# Exploring a minibinder's interface with a SKP1-like protein

Our target is a SKP1-like protein from rosids.

Target sequence: MASSTSKKVTLKSSDGVIFVVDEAVALKSQTIKNMIEDDCADGEIPIPGVTGNTLAKVLEFCTKHVDDKDDELPTKFKDWDANFAKVDQNTLYYLTLAANFLNIKSLLGLMCQTVADMIKGKSPEEIRKTFNIENDFTPEEEEEIRRENAWAFN

Starting minibinder: DSEEDLERYEEILEALKKAYEAAKEALEELEEEGDPEDEDEIEQLKEFMLVLKIMIEYLEELIEEAKEKQ

Predicted complex (target, then binder):
Amino acid sequence: MASSTSKKVTLKSSDGVIFVVDEAVALKSQTIKNMIEDDCADGEIPIPGVTGNTLAKVLEFCTKHVDDKDDELPTKFKDWDANFAKVDQNTLYYLTLAANFLNIKSLLGLMCQTVADMIKGKSPEEIRKTFNIENDFTPEEEEEIRRENAWAFN
Amino acid sequence: DSEEDLERYEEILEALKKAYEAAKEALEELEEEGDPEDEDEIEQLKEFMLVLKIMIEYLEELIEEAKEKQ
């Protein structure tokens, strides 16, 4: 059901996936806000460097937090945020890059907390193993993941 | 509570810096060996270190802002 605002923004991921969202959701990204204010795209706003899989996760977060003040680390939806962040390490990597590029401070803060929690109490060697565990793909699988700019879930 | 937030931010920052140093050490070891089979791991470490640097800079900004509010 559309919101009472009826304003929609069309976003296009780097691999061509189209997302139509409420403008309020899109405006959680300062980068997208700047693009809208500059009238850079008539119709579709391209989001370079962010695959559809990653952008879908970003927009899910922005939708949940659409009414928040988001210049701080998130505290309002602790259980939801913790569950949202239960993704593999490569997805955390891509979400962090996307949050930084799209300038979504609350998402970047959540990624920071998640990574810190993963490494708390670990030795340097254990940290290396945590971030290398996803490296057993075949060359074909690696190419597909790189093309989509997302790591396949195991 | 701003004092609790500052302690939380600093704890996160310390953890991220620890991860950055661990990744840097691993990268130096792999580059010294020069094994071509490690090329993908080296690239992944460099990308991870970039992510950690982004996070560290963000946390340092938050900590500075929190201290100004005191």

Every structure and binding effect here is a computed prediction, not an experimental finding.

## Step 1: p.Leu16Asn

We begin on the binder's first helix, where Leu16 rests against target Val115. Asparagine is predicted to be tolerated, with no real gain, so the starting design remains our incumbent, the design to beat. Asn16 only grazes Val115 and its neighbours, which suggests that close packing here is dispensable.

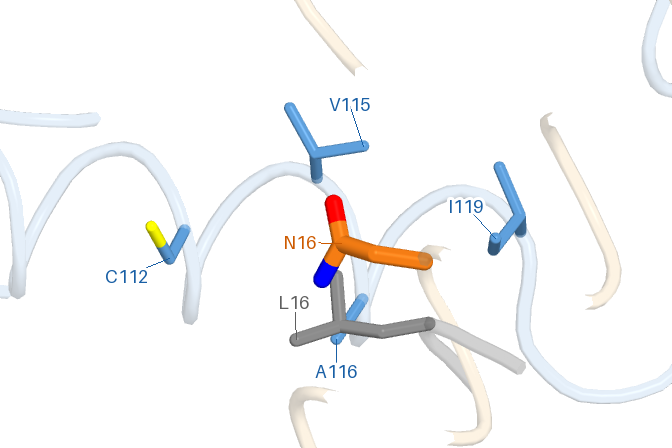
The p.Leu16Asn site near target Cys112, Val115, Ala116 and Ile119, with the old side chain gray, the new one orange and target residues blue. The close-ups each come from a single predicted structure, whose polar contacts are dashed; some don't hold up in repeat predictions, and the text doesn't count them.

## Step 2: p.Ile54Leu and p.Leu59Phe

On the second helix, Ile54 touches target Asn100 and Leu59 touches target Cys112. With both mutated, the modelled interface deteriorates. No reliable binding arrangement emerges. Both replacements are hydrophobic, so shape may be the problem, though we cannot say at which position.

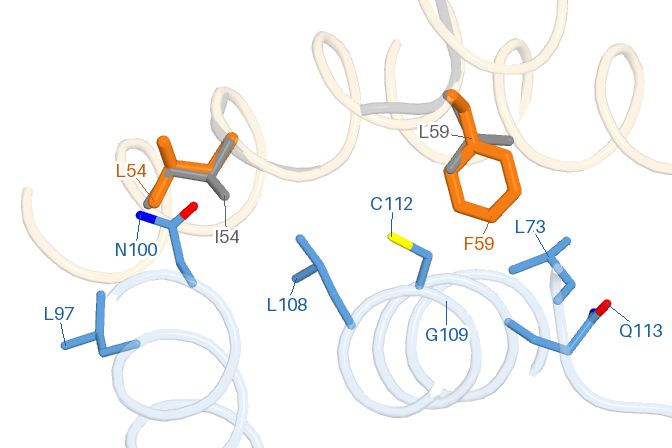
Superposed view of p.Ile54Leu and p.Leu59Phe near target Asn100 and Cys112.

## Step 3: p.Ala19Ile

Back on the first helix, little Ala19 sits against target Ile119. Isoleucine is predicted to be damaging, and the binder's placement becomes uncertain. Perhaps a branched side chain needs more room than this spot offers.

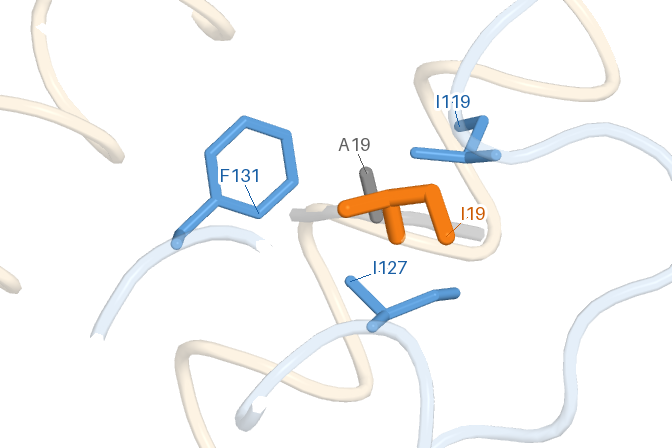
Superposed view of p.Ala19Ile beside target Ile119, Ile127 and Phe131.

## Step 4: p.Glu47Tyr and p.Met55Arg

Binder Glu47 leans on target Tyr93, while Met55 nestles among target Thr96, Met111, Cys112 and Val115. The modelled interface deteriorates sharply, leaving no dependable structure. Burying arginine's charge in that largely nonpolar patch is a plausible cause, but the tyrosine may contribute.

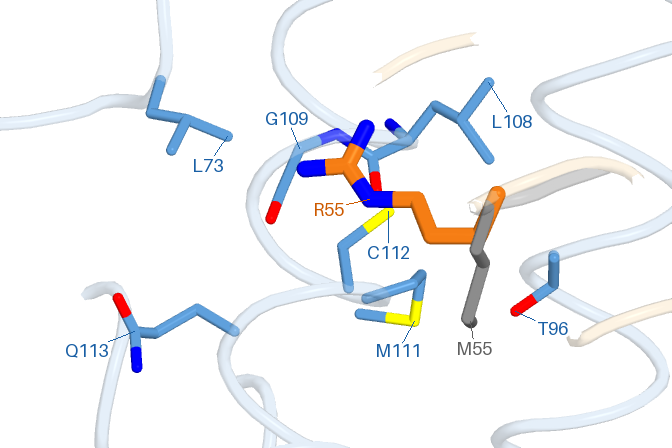
Superposed view of p.Met55Arg near target Thr96, Met111 and Cys112.

## Step 5: p.Ala19Gly

Now we remove the methyl group with which Ala19 meets target Ile119. This is predicted to be highly advantageous, and the variant becomes the incumbent.

Gly19 hardly touches target Ile119 and Ile127, but contacts appear elsewhere. Binder Leu16 reaches target Ala116, and binder Arg8 hydrogen-bonds to the backbone of target Pro74 and meets Thr75. Glycine usually costs a helix some stability; here, the extra clearance may let the helix settle against the target.

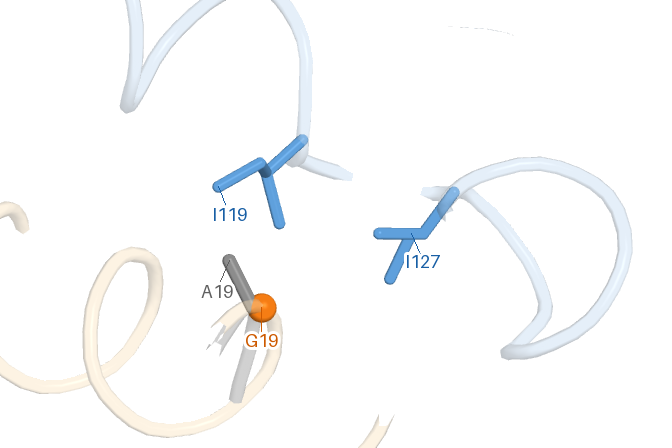
The p.Ala19Gly site facing target Ile119 and Ile127.

## Step 6: p.Ala26Thr and p.Tyr58Gln

Binder Ala26 touches target Arg128. Tyr58 lies against target Lys105 and Leu108, and hydrogen-bonds to the Lys105 backbone. Together, these mutations are predicted to be severely damaging, and the complex cannot be modelled with confidence. Losing the aromatic ring could explain it, although threonine, a poor helix former, is also a suspect.

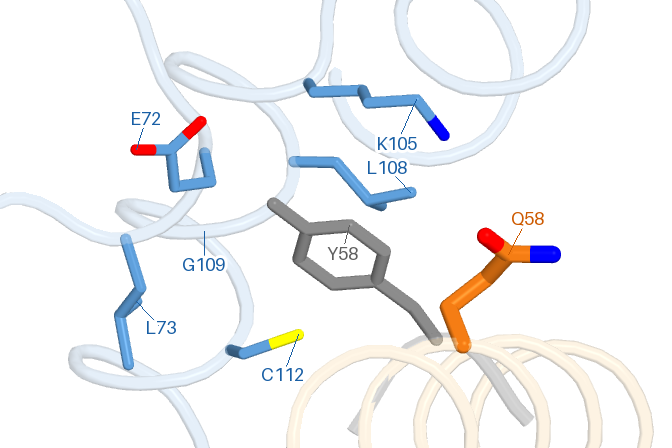
Superposed view of p.Tyr58Gln near target Lys105 and Leu108.

## Step 7: p.Tyr58Phe

What if Tyr58 keeps its ring, which touches target Lys105 and Leu108, and loses only its hydroxyl? The modelled interface improves, and we carry Phe58 forward alongside Gly19.

The hydrogen bond is gone, but the ring now contacts target Gly109 and Cys112 as well, and binder Phe48 meets target Tyr93. Nonpolar fit seems to matter more here than that bond.

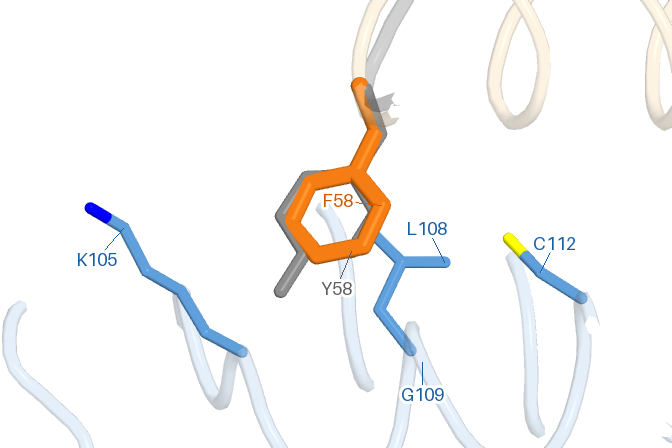
Superposed view of p.Tyr58Phe against target Lys105, Leu108, Gly109 and Cys112.

## Step 8: p.Ala15Ile and p.Ala26Tyr

Next, we enlarge Ala15, which touches target Ala116 and Ile119, and Ala26, which touches target Arg128. The pair is predicted to be neutral, so the incumbent stands. Both retain their partners, and Ile15 adds target Lys120. Elsewhere, gains and losses may cancel: binder Tyr20 hydrogen-bonds to the backbone of target Ala152, while binder Glu41 loses its salt bridge to Arg128.

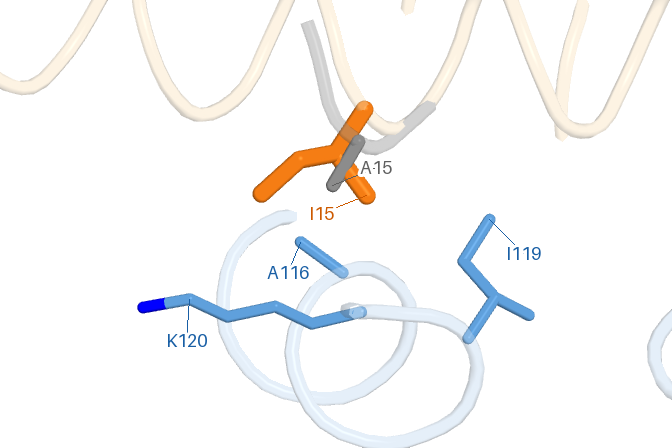
The p.Ala15Ile site beside target Ala116, Ile119 and Lys120.

## Step 9: p.Lys18Leu

Binder Lys18 rests on target Ile127 and hydrogen-bonds to the backbone of target Lys122. With leucine, the modelled interface deteriorates. The binder shifts, and Leu18 merely brushes target Ile119 and Ile127. In this arrangement, leucine apparently cannot make up for lysine's reach and hydrogen bond.

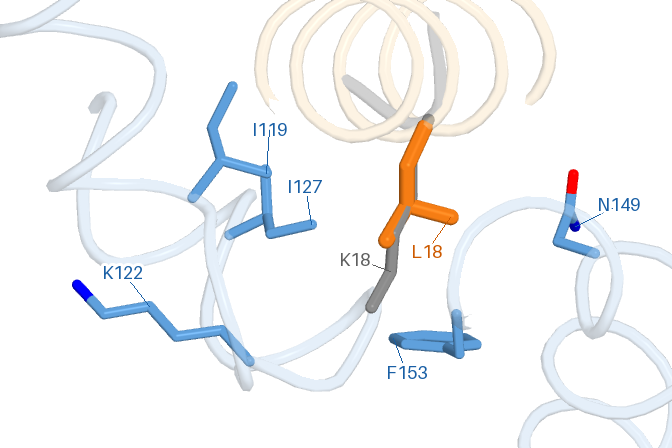
Superposed view of p.Lys18Leu near target Ile119, Lys122 and Ile127.

## Step 10: p.Gly19Val and p.Glu57Asn

Binder Gly19 just skims target Ile119 and Ile127, and Glu57 has no lasting target contact. The combination is predicted to be strongly damaging.

Asn57 also lacks a steady partner. Val19 packs against target Ile119, Ile127 and Phe131, yet binder Leu16, Ala22 and Phe48 each lose contact with a partner. Valine may act as a wedge, consistent with isoleucine's result, though this step does not isolate it.

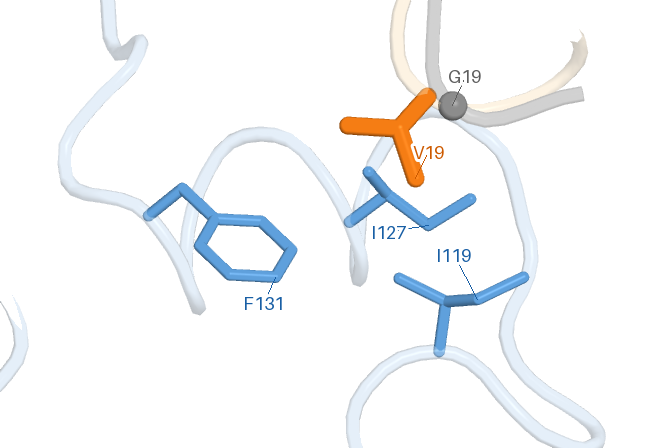
The p.Gly19Val site among target Ile119, Ile127 and Phe131.

## Step 11: p.Ala22Val and p.Glu29Lys

Further along the first helix, Ala22 contacts target Pro124 and Ile127, while Glu29 scarcely reaches target Arg128. These mutations are predicted to be advantageous, and both enter the incumbent.

The binder repositions. Val22 keeps alanine's partners and adds Arg128, while Lys29 lies against target Phe137 and forms a salt bridge with target Glu141. Fuller packing and complementary charge could both help; we cannot divide the credit.

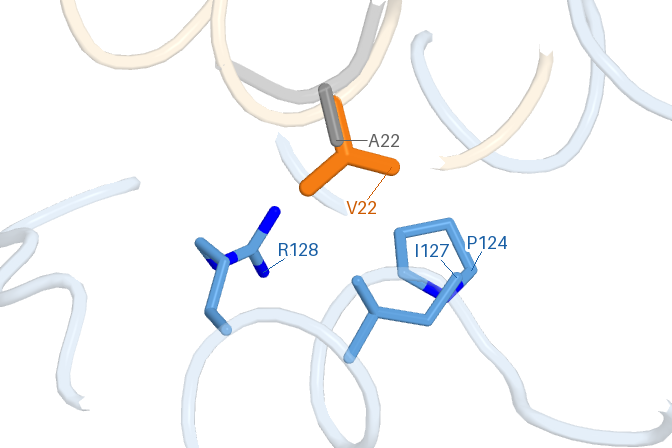
Superposed view of p.Ala22Val against target Pro124, Ile127 and Arg128.

## Step 12: p.Lys18Ile

After that shift, binder Lys18 touches target Ile119, Ile127 and Ala152. Isoleucine leaves the modelled interface about as good as before, and we keep lysine. Ile18 trades Ile127 for target Trp151. Since Lys18 now contributes through packing, a hydrophobic substitute may be more acceptable than it was earlier.

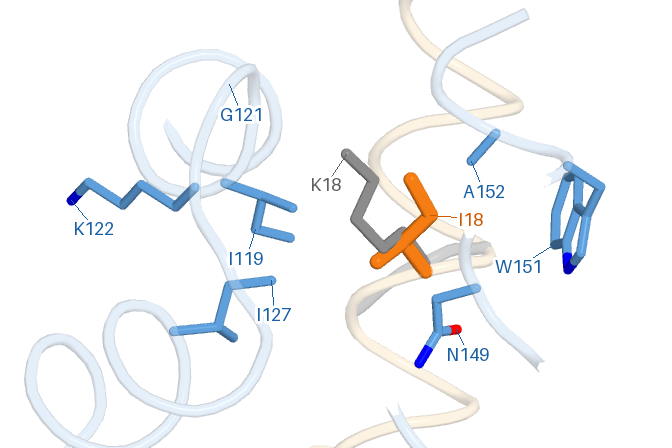
The p.Lys18Ile site near target Ile119, Ile127, Trp151 and Ala152.

## Step 13: p.Ile12Phe and p.Lys18Asp

Binder Ile12 fits against target Cys112, Gln113 and Ala116, and Lys18 against target Ile119, Ile127 and Ala152. Replacing both is predicted to be very damaging, and no trustworthy placement results. Phenylalanine may crowd its site, aspartate may put charge against a nonpolar surface, or both.

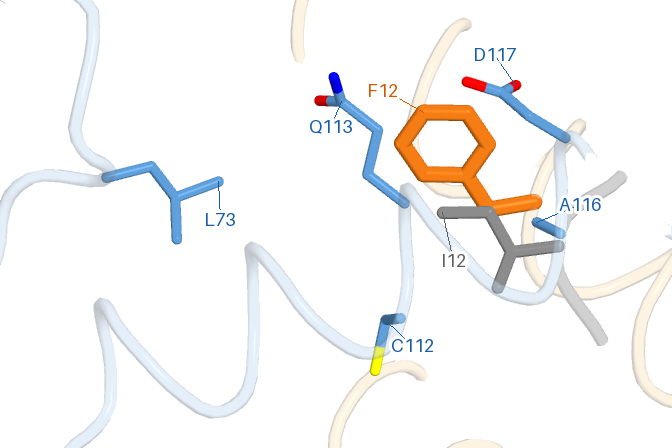
The p.Ile12Phe site near target Cys112, Gln113 and Ala116.

## Step 14: p.Glu14Arg

Binder Glu14 makes only glancing contact with target Trp151. Reversing its charge is predicted to be tolerated, without displacing the incumbent. Arg14 finds no stable partner, as we might expect at the interface's edge.

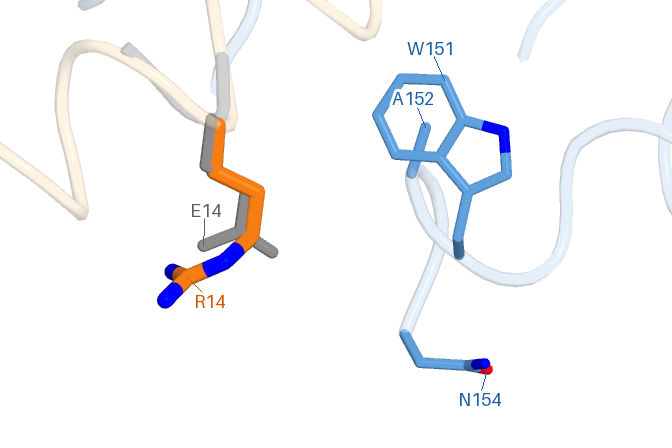
The p.Glu14Arg site near target Trp151 and Ala152.

## Step 15: p.Tyr9Asn and p.Ala15Leu

Binder Tyr9 lies on target Leu73, and Ala15 on target Ala116 and Ile119. The modelled interface neither improves nor deteriorates appreciably, so neither mutation stays. Asn9 loses hold of the target, while Leu15 extends to target Lys120. These effects may offset each other, or both may be small.

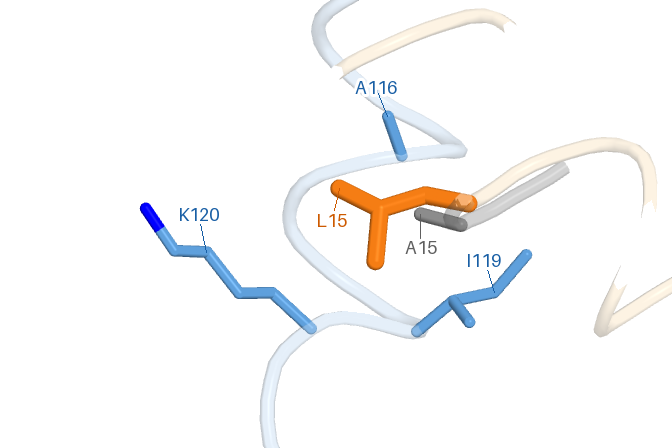
The p.Ala15Leu site beside target Ala116, Ile119 and Lys120.

## Step 16: p.Lys29Val and p.Leu62Arg

Binder Lys29 touches target Phe137 and pairs with Glu141; on the second helix, Leu62 touches target Glu72. Here the modelled interface deteriorates. Val29 contacts both of lysine's partners but cannot form a salt bridge, and Arg62 leaves Glu72 to graze target Lys105. Either loss could be responsible.

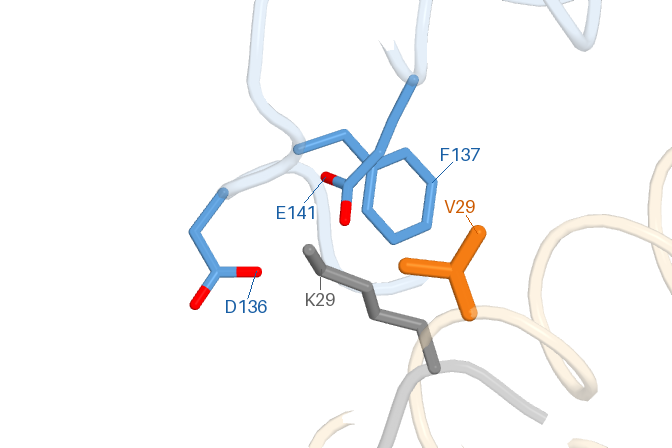
The p.Lys29Val site near target Asp136, Phe137 and Glu141.

## Step 17: p.Glu14Met

We return to Glu14, at the fringe of target Trp151. Methionine is predicted to be neutral, and the incumbent holds. Met14 does pack against the tryptophan, but this peripheral contact evidently adds little.

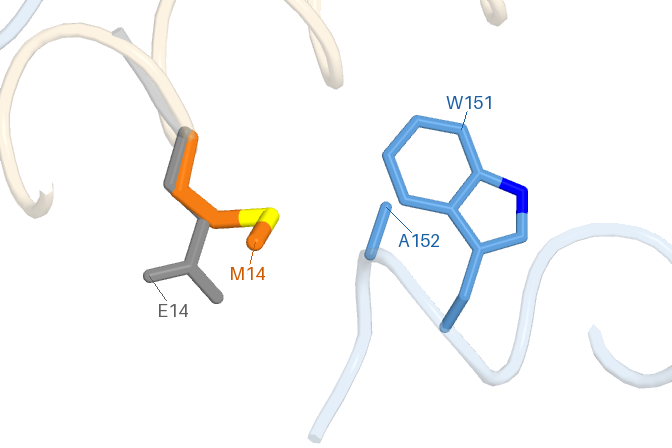
The p.Glu14Met site beside target Trp151 and Ala152.

## Step 18: p.Lys29Leu

This time we mutate Lys29 alone, the binder's link to target Phe137 and Glu141. Leucine is predicted to be damaging. Leu29 keeps no steady target contact. Together with the valine variant, this suggests that lysine's length and positive charge matter here.

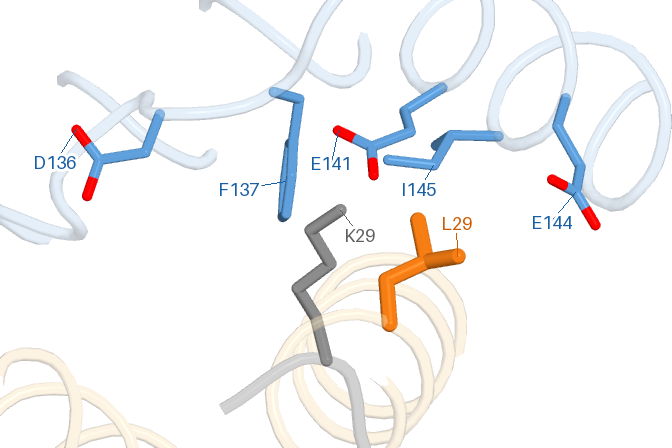
The p.Lys29Leu site near target Asp136, Phe137 and Glu141.

## What the predictions favor

The best design overall comes from step 11 and carries p.Ala19Gly, p.Ala22Val, p.Glu29Lys and p.Tyr58Phe. Its modelled interface is confidently placed and greatly improved over the start.

Final sequence: DSEEDLERYEEILEALKKGYEVAKEALEKLEEEGDPEDEDEIEQLKEFMLVLKIMIEFLEELIEEAKEKQ

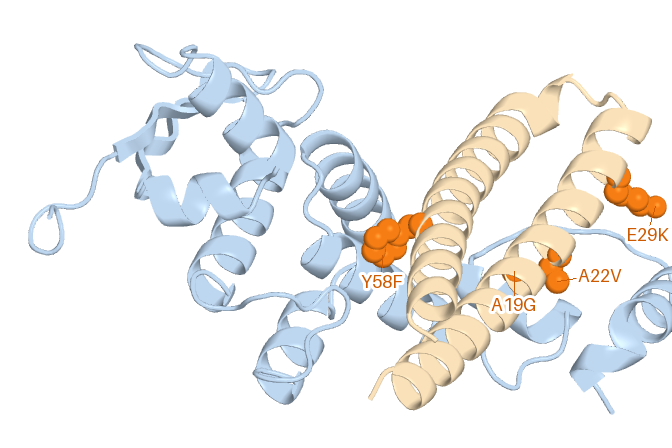
The final complex, with the target pale blue, the binder pale orange and side chains that differ from the start as orange spheres.

So what does this target want? The predictions favor a hydrophobic face spread across both binder helices. On the second, Phe48, Val51, Ile54, Met55, Phe58 and Leu59 cover the target from Tyr93 to Val115, with phenylalanine preferred over tyrosine at 58. On the first, Ile12 meets target Cys112 and Ala116, while Lys18 lends its long side chain to target Ile119 and Ile127.

They also favor glycine at binder position 19 and, introduced as a pair, valine at 22 beside target Pro124 and lysine at 29 opposite target Glu141. Binder positions 14, 15 and 16 appear more forgiving.

Above all, the models argue against bulk at 19 and against swapping Lys29 for a nonpolar residue. More tentatively, because the evidence comes from paired mutations, avoid charge at 55, acid at 18, a large ring at 12, reshaping 54 and 59 together, and losing the ring at 58.